Side-chain swaps in a minibinder against MraZ

The target was the transcriptional regulator MraZ from Candidatus Blackburnbacteria. The sequence used, which may be one domain of the protein, was: MLLGQYIQKIDQKGRTILPAKIKKEIGQKVILSRWYENSLAIFEGVAWNKIIQEATLGLSVSEAARDTQRFLLGGAYEVELDDKGRFLIPYILREFGKFSVEIIFLGLGNRVEIWDRKLWEEREEKITKEAEKLLERAQGVYNEH

The site lay along the helical C-terminal region of MraZ, which mixes hydrophobic and charged side chains, and extended to the N-terminus and nearby strands and loops. The starting design was a minibinder of 79 residues in four helices: DALYFEIRRRIREILQNPESATREDLDTLLRMVVEFRNRVRSSGNASGEERRQLREALREFARVFAQFRDEFEEIVDNN

The predicted pose of the binder on its target:
Amino acid sequence: MLLGQYIQKIDQKGRTILPAKIKKEIGQKVILSRWYENSLAIFEGVAWNKIIQEATLGLSVSEAARDTQRFLLGGAYEVELDDKGRFLIPYILREFGKFSVEIIFLGLGNRVEIWDRKLWEEREEKITKEAEKLLERAQGVYNEH
Amino acid sequence: DALYFEIRRRIREILQNPESATREDLDTLLRMVVEFRNRVRSSGNASGEERRQLREALREFARVFAQFRDEFEEIVDNN
């Protein structure tokens, strides 16, 4: 499992390369799916099956359950990496992710996320500021006790 | 720096298995990060390496924070 960020380029046809350190941990056939906050996620089959099972728990036919299935399954593609880790991100996923020239691969344990570089830098900065505010509040509490 | 490396080790363990992280794991991590941040910031002579280590620890902590935001808020609010 990997922690870290890796910058890669994506070309006009949607070709990119999985960072070598991530490729060592991942098979040649993966699921590439829509994810949250205009990001994409890469899963190996076992992790993907668990997510789908959890998202479709039971035989629910409610509109919410059907929309969850449509979002996750309708935006998922089986992707094959070549021996150097190159693969194609379909246009509809590049459009969802708002990708331009540079993208970020994030290792998050059981998945890899893909972000437009500028969108991730904005998100990371916001998260870091919020975490620092928590640390300041915690410091105040710990100092009183 | 031993505190820095222990913070990173705990963050890696939490991110490897988020479902197994307990409130105690999160509270311990929070206290360690606060302590490390205080030590580096209150030292007028903190080295460049110590400041770099703090920046990296805060960056990694932010990833745990993003995943456990509600739990951390509860920990701080209930103390």

All structures and binding outcomes described here were predicted by computation, and none was measured in an experiment. A script chose the swaps, and each candidate was made from and compared with the parent, meaning the best design up to that point. Swaps always refer to binder residues.

The first candidate, Q16S, was expected to bind about as well as the starting design. In helix 1, glutamine had rested against target M1, and the shorter serine did the same, suggesting that this contact did not need a long side chain. A salt bridge between binder E19 and target K50 was lost, and the swap was not kept.

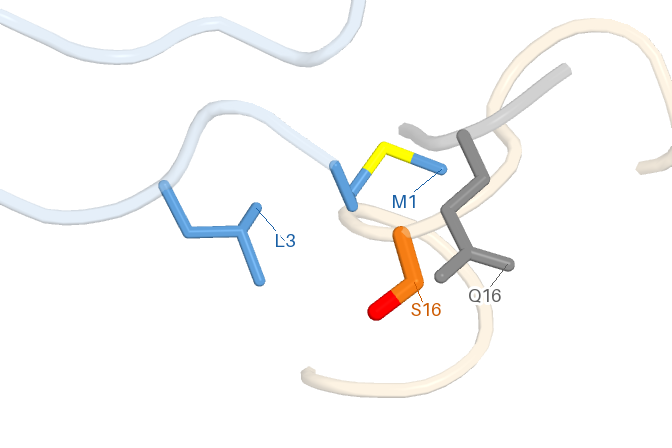
Q16S beside target M1 and L3, with the old side chain in gray, the new one in orange and target residues in blue. These views use one predicted model apiece and draw its polar contacts as dashes; a bond that most other predictions lack is treated as absent in the text.

R8P/E35R/R63L also left the expected binding about level. Binder positions 8 and 35, in helices 1 and 2, had no lasting contact with MraZ before or after. In helix 3, R63 had only grazed target G4 and Q5, whereas leucine lay against target W120, and binder A62 now met target I127. Leucine suits an aromatic neighbour, but this combination brought no net benefit, so the parent stayed.

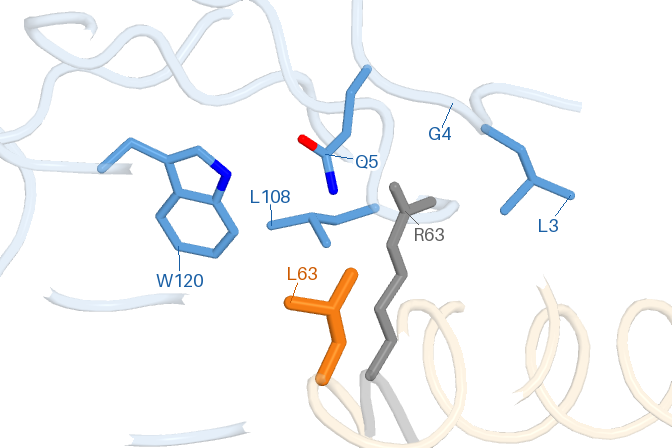
R63L with target L3, G4, Q5, L108 and W120.

The candidate R12K/R31K/F65L was expected to be a weaker binder and was discarded. In helix 1, K12 touched target M1 where arginine had touched L3. K31 in helix 2 still met target Y142, and L65 in helix 3 retained the phenylalanine's contacts with target E130, A131 and L134. The binder even gained packing against target L106, E124 and I127, so the contacts did not readily explain the decline.

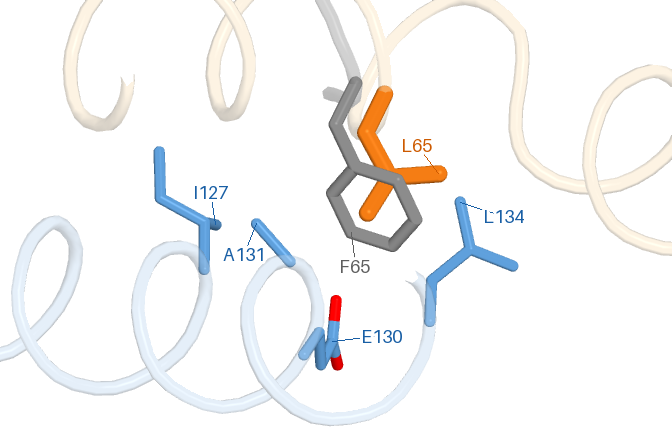
F65L with target I127, E130, A131 and L134.

With A62G/F72Y, no real change in binding was expected, and the parent was retained. Position 62 in helix 3 only skimmed the target as either alanine or glycine. In helix 4, tyrosine lay against target L134 as phenylalanine had, consistent with their shared aromatic ring. Elsewhere, binder D27 lost its hydrogen bond to target Y142.

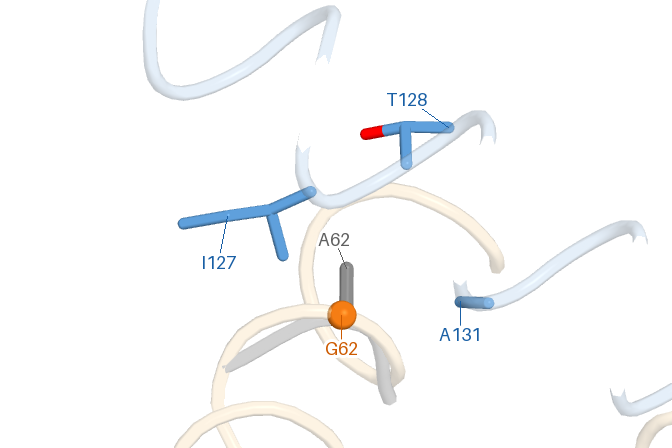
A62G near target I127, T128 and A131.

R12E/R63L/N79H was expected to be a stronger binder and became the parent. E12 kept the arginine's contact with target L3 despite the reversed charge. L63 settled against target L106 and W120, a hydrophobic surface better suited to leucine than to arginine. At the binder's C-terminus, histidine lay against target V141 and Y142, which asparagine had scarcely reached. Binder L15 also gained a backbone hydrogen bond with target N110, and binder P18 came against the same residue. Fuller packing plausibly helped, but no single swap could be credited.

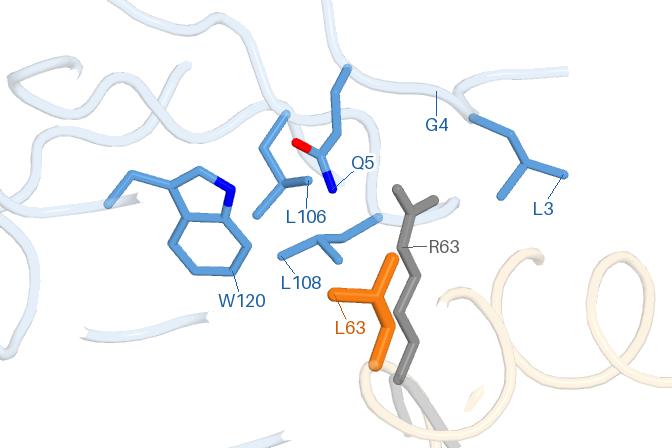
R63L among target L3, Q5, L106, L108 and W120.

On this new parent, F65Y was expected to be neither a stronger nor a weaker binder. Tyrosine covered target E130, A131 and L134 as before, and its hydroxyl added no new interaction. The contacts of binder L15 and P18 with target N110 disappeared at little apparent cost. The swap was not carried forward.

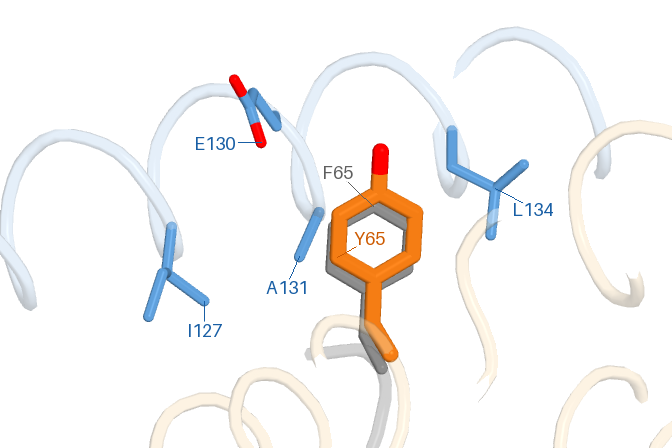
F65Y with target I127, E130, A131 and L134.

R8P alone made little difference to expected binding and was set aside. Arginine had no stable target partner here, and proline merely brushed target L3. Proline usually disturbs a helix, but this parent seemed to tolerate it at a position contributing little to the interface.

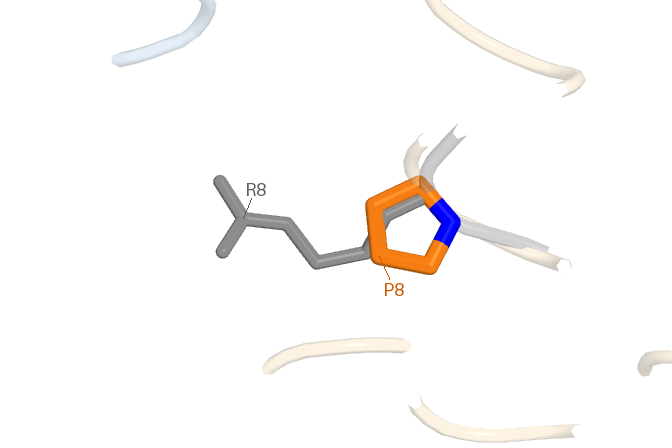
R8P, with no target residue close enough to be drawn.

Q16S/E73D gave a candidate expected to be a stronger binder, and both swaps were carried forward. In helix 4, the shorter aspartate preserved the salt bridge to target R137. Whereas Q16 had leaned on target M1, serine sat against target G109 and hydrogen-bonded to its backbone, while its own backbone bonded to target N110. Other parts of helix 1 engaged too: binder R8 met target M1, binder I11 met target L3, and binder E12 hydrogen-bonded to the backbone of target L2. Some earlier contacts were lost, including that of binder L63 with target L106. A small polar residue may have let helix 1 seat more closely, although Q16S had been neutral on the starting design, so the gain may have depended on the earlier swaps or on E73D.

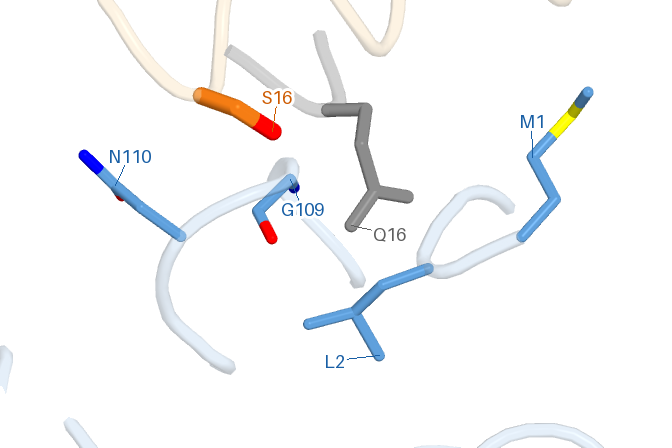
Q16S with target M1, L2, G109 and N110.

R8P was then made on this parent, where it was expected to give a weaker binder, and was rejected. Arginine now lay against target M1 and L3, and proline held neither. Binder I11 lost target L3, binder E12 lost its bond to target L2, and binder S16 no longer rested on target G109. A previously tolerated swap had probably become costly because this part of the helix now belonged to the interface.

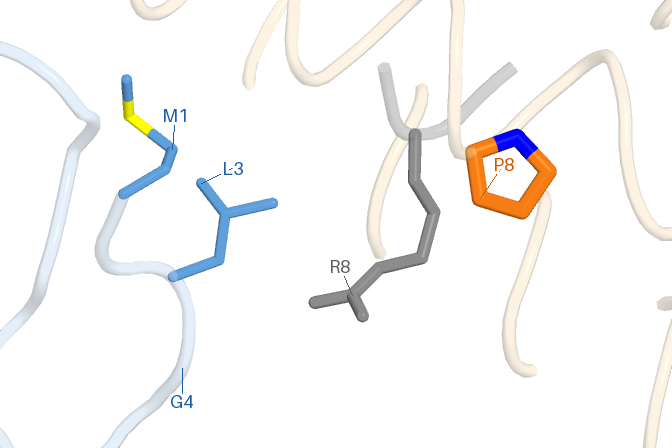
R8P beside target M1, L3 and G4.

The neighbouring swap, R9E, was also expected to weaken binding and was not kept. Arginine had only grazed target M1, and glutamate made no lasting contact. Nevertheless, binder R8 lost target M1, and the E12 bond to target L2 and the S16 packing on target G109 both vanished. The charge reversal may have unsettled helix 1 indirectly.

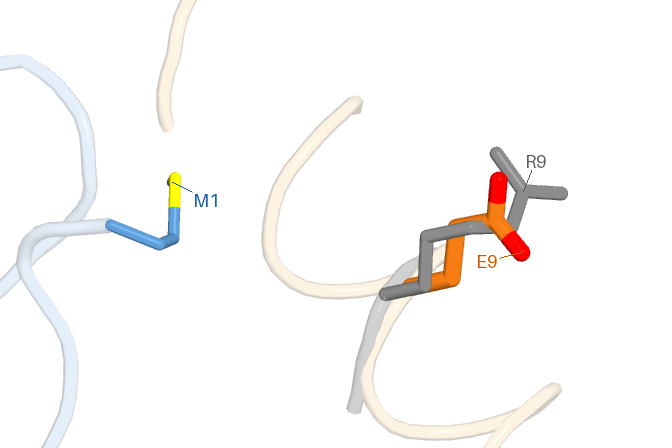
R9E near target M1.

I11Y/E60K/F72S was expected to be a far weaker binder, leaving the parent in place. Binder I11 in helix 1 and E60 in helix 3 had both contacted target L3, while binder F72 had covered target L134. The candidate could not be placed reliably on MraZ, so its contacts were unknown. Crowding by tyrosine, the reversed charge and the loss of an aromatic ring were all possible causes.

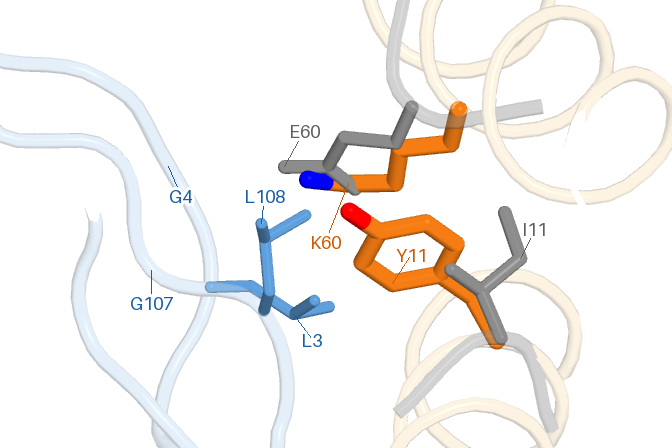
I11Y and E60K, with the candidate laid onto the parent's pose, near target L3, G4, G107 and L108.

For L15M/L63I/A66T, the expectation was a weaker binder, and none of the swaps was adopted. In helix 1, methionine met target L3 instead of L108. In helix 3, isoleucine only skimmed target Q5 and L108, where leucine had fitted against L108 and W120, while T66 kept the contact with target I127. Helix 1 again lost contacts with target M1, L2 and G109. Side-chain shape may have mattered as well as hydrophobicity, though the swaps were not tested separately.

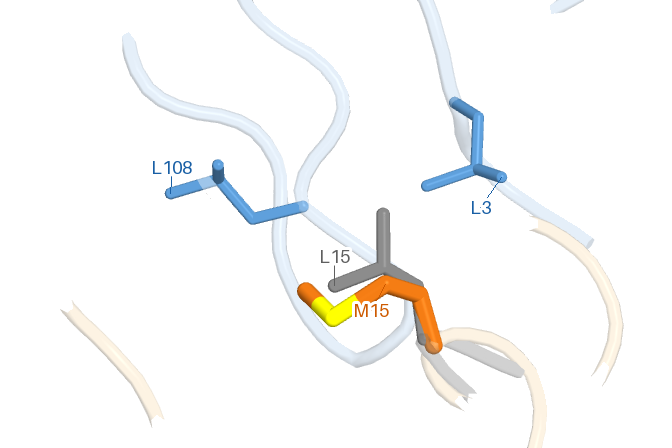
L15M, with the parent laid onto the new pose, near target L3 and L108.

R8T was expected to be a weaker binder and was dropped. Threonine did not replace the arginine's packing on target M1 and L3. Binder I11 lost target L3, binder E12 lost its bond to target L2, and binder L15 shifted from target L108 to L3. Since both threonine and proline were unfavourable on this parent, losing the long arginine side chain seemed a likelier common cause than proline's backbone constraint.

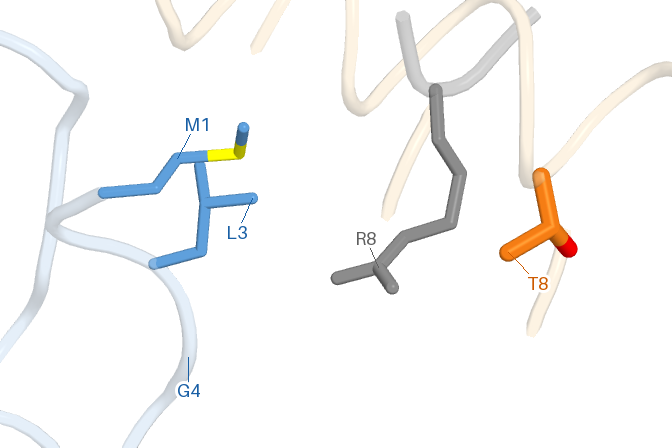
R8T beside target M1, L3 and G4.

The single swap R59Y produced a candidate expected to be a much weaker binder, so the parent stood. In helix 3, arginine had packed against and hydrogen-bonded to target Q5 while forming a salt bridge with target E124. Tyrosine hydrogen-bonded to both but carried no positive charge, and helix 1 lost contacts with target M1, L2 and G109. Neutral hydrogen bonds from a rigid ring apparently could not replace the arginine's charge and fit.

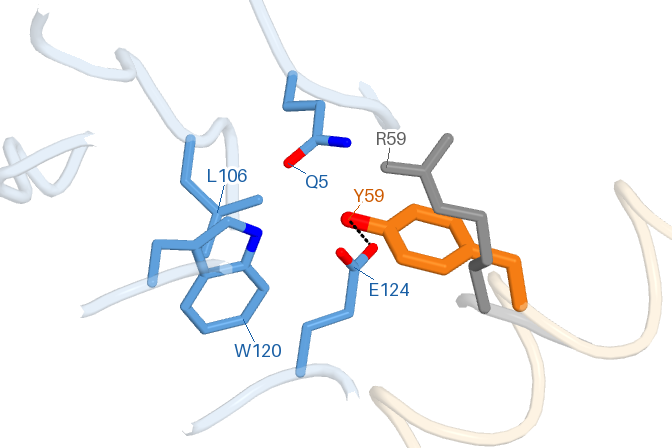
R59Y with target Q5, L106, W120 and E124.

E12R/H79Q was expected to bind more weakly than the parent and was discarded. Glutamate had contacted target M1, L2 and L3 and hydrogen-bonded to the L2 backbone, whereas arginine reached only M1. Helix 1 also lost packing on target L108 and G109. Glutamine kept the histidine's contacts with target V141 and Y142, which pointed to position 12 as the likelier cause without isolating it.

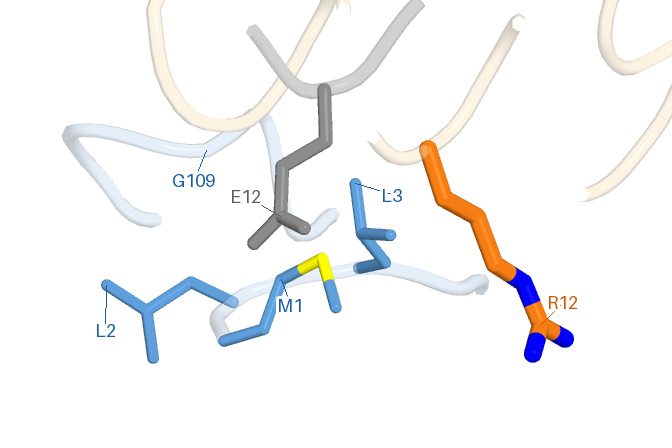
E12R with target M1, L2, L3 and G109.

F65R was expected to be a stronger binder and became the parent. Arginine kept the packing on target E130 and A131, gave up L134, and added a salt bridge to E130. Binder D27 and R37 lost hydrogen bonds to target Y142 and Q139, respectively, and binder F61 lost target A131. The new charge pair probably outweighed these losses, as arginine can pack with its aliphatic stem while offering a charge that leucine and tyrosine had lacked.

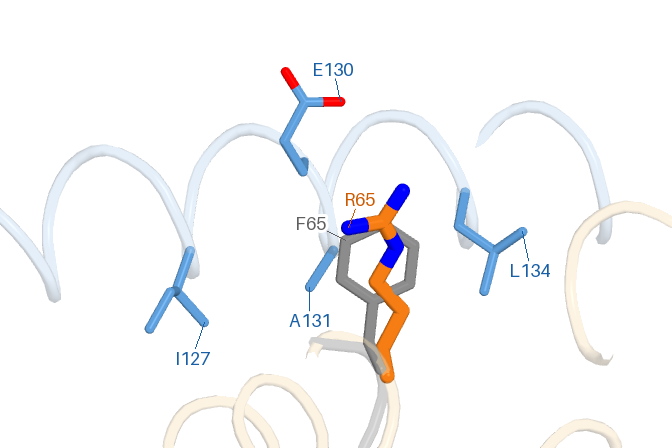
F65R with target I127, E130, A131 and L134.

The best design overall thus carried R12E/Q16S/R63L/F65R/E73D/N79H and was expected to be a far stronger binder than the start, with a confidently predicted interface. Its sequence was: DALYFEIRRRIEEILSNPESATREDLDTLLRMVVEFRNRVRSSGNASGEERRQLREALREFALVRAQFRDEFDEIVDNH

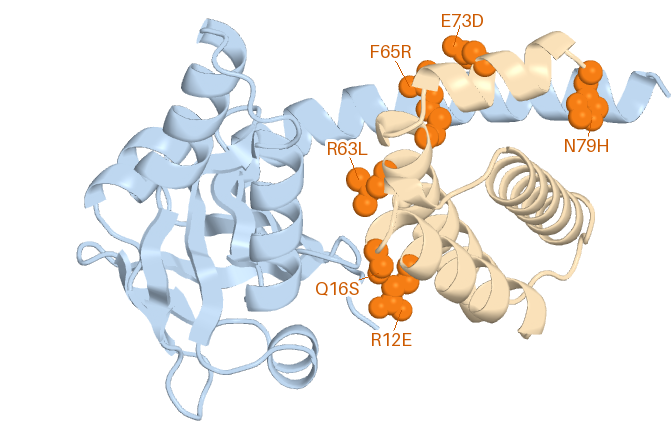
The whole final complex, with the target in pale blue, the binder in pale orange and side chains that differ from the start as orange spheres.

Along the helical C-terminal region of MraZ, the predictions favored hydrophobic packing bordered by complementary charges. Binder L30, V33, V34, F61, F72 and V76 covered target L134, L135, A138 and Y142, and binder H79 met target V141 and Y142, although most of these positions were never varied. Arginine was preferred at binder positions 59 and 65, opposite target E124 and E130. Binder R37 and R41 paired with target E136, and acidic residues at binder positions 73 and 77 paired with target R137.

At the target's N-terminus and its L108 to N110 loop, the predictions favored a closely seated helix 1, with a long arginine at 8, aliphatic residues at 11 and 15, a hydrogen-bonding glutamate at 12 and a small serine at 16. Nearby, leucine at binder position 63 fitted target L108 and W120. Once this arrangement had formed, the predictions argued against proline or threonine at binder position 8, glutamate at 9 and especially tyrosine at 59, as well as combined swaps that disturbed the packing around target L3, W120 and L134.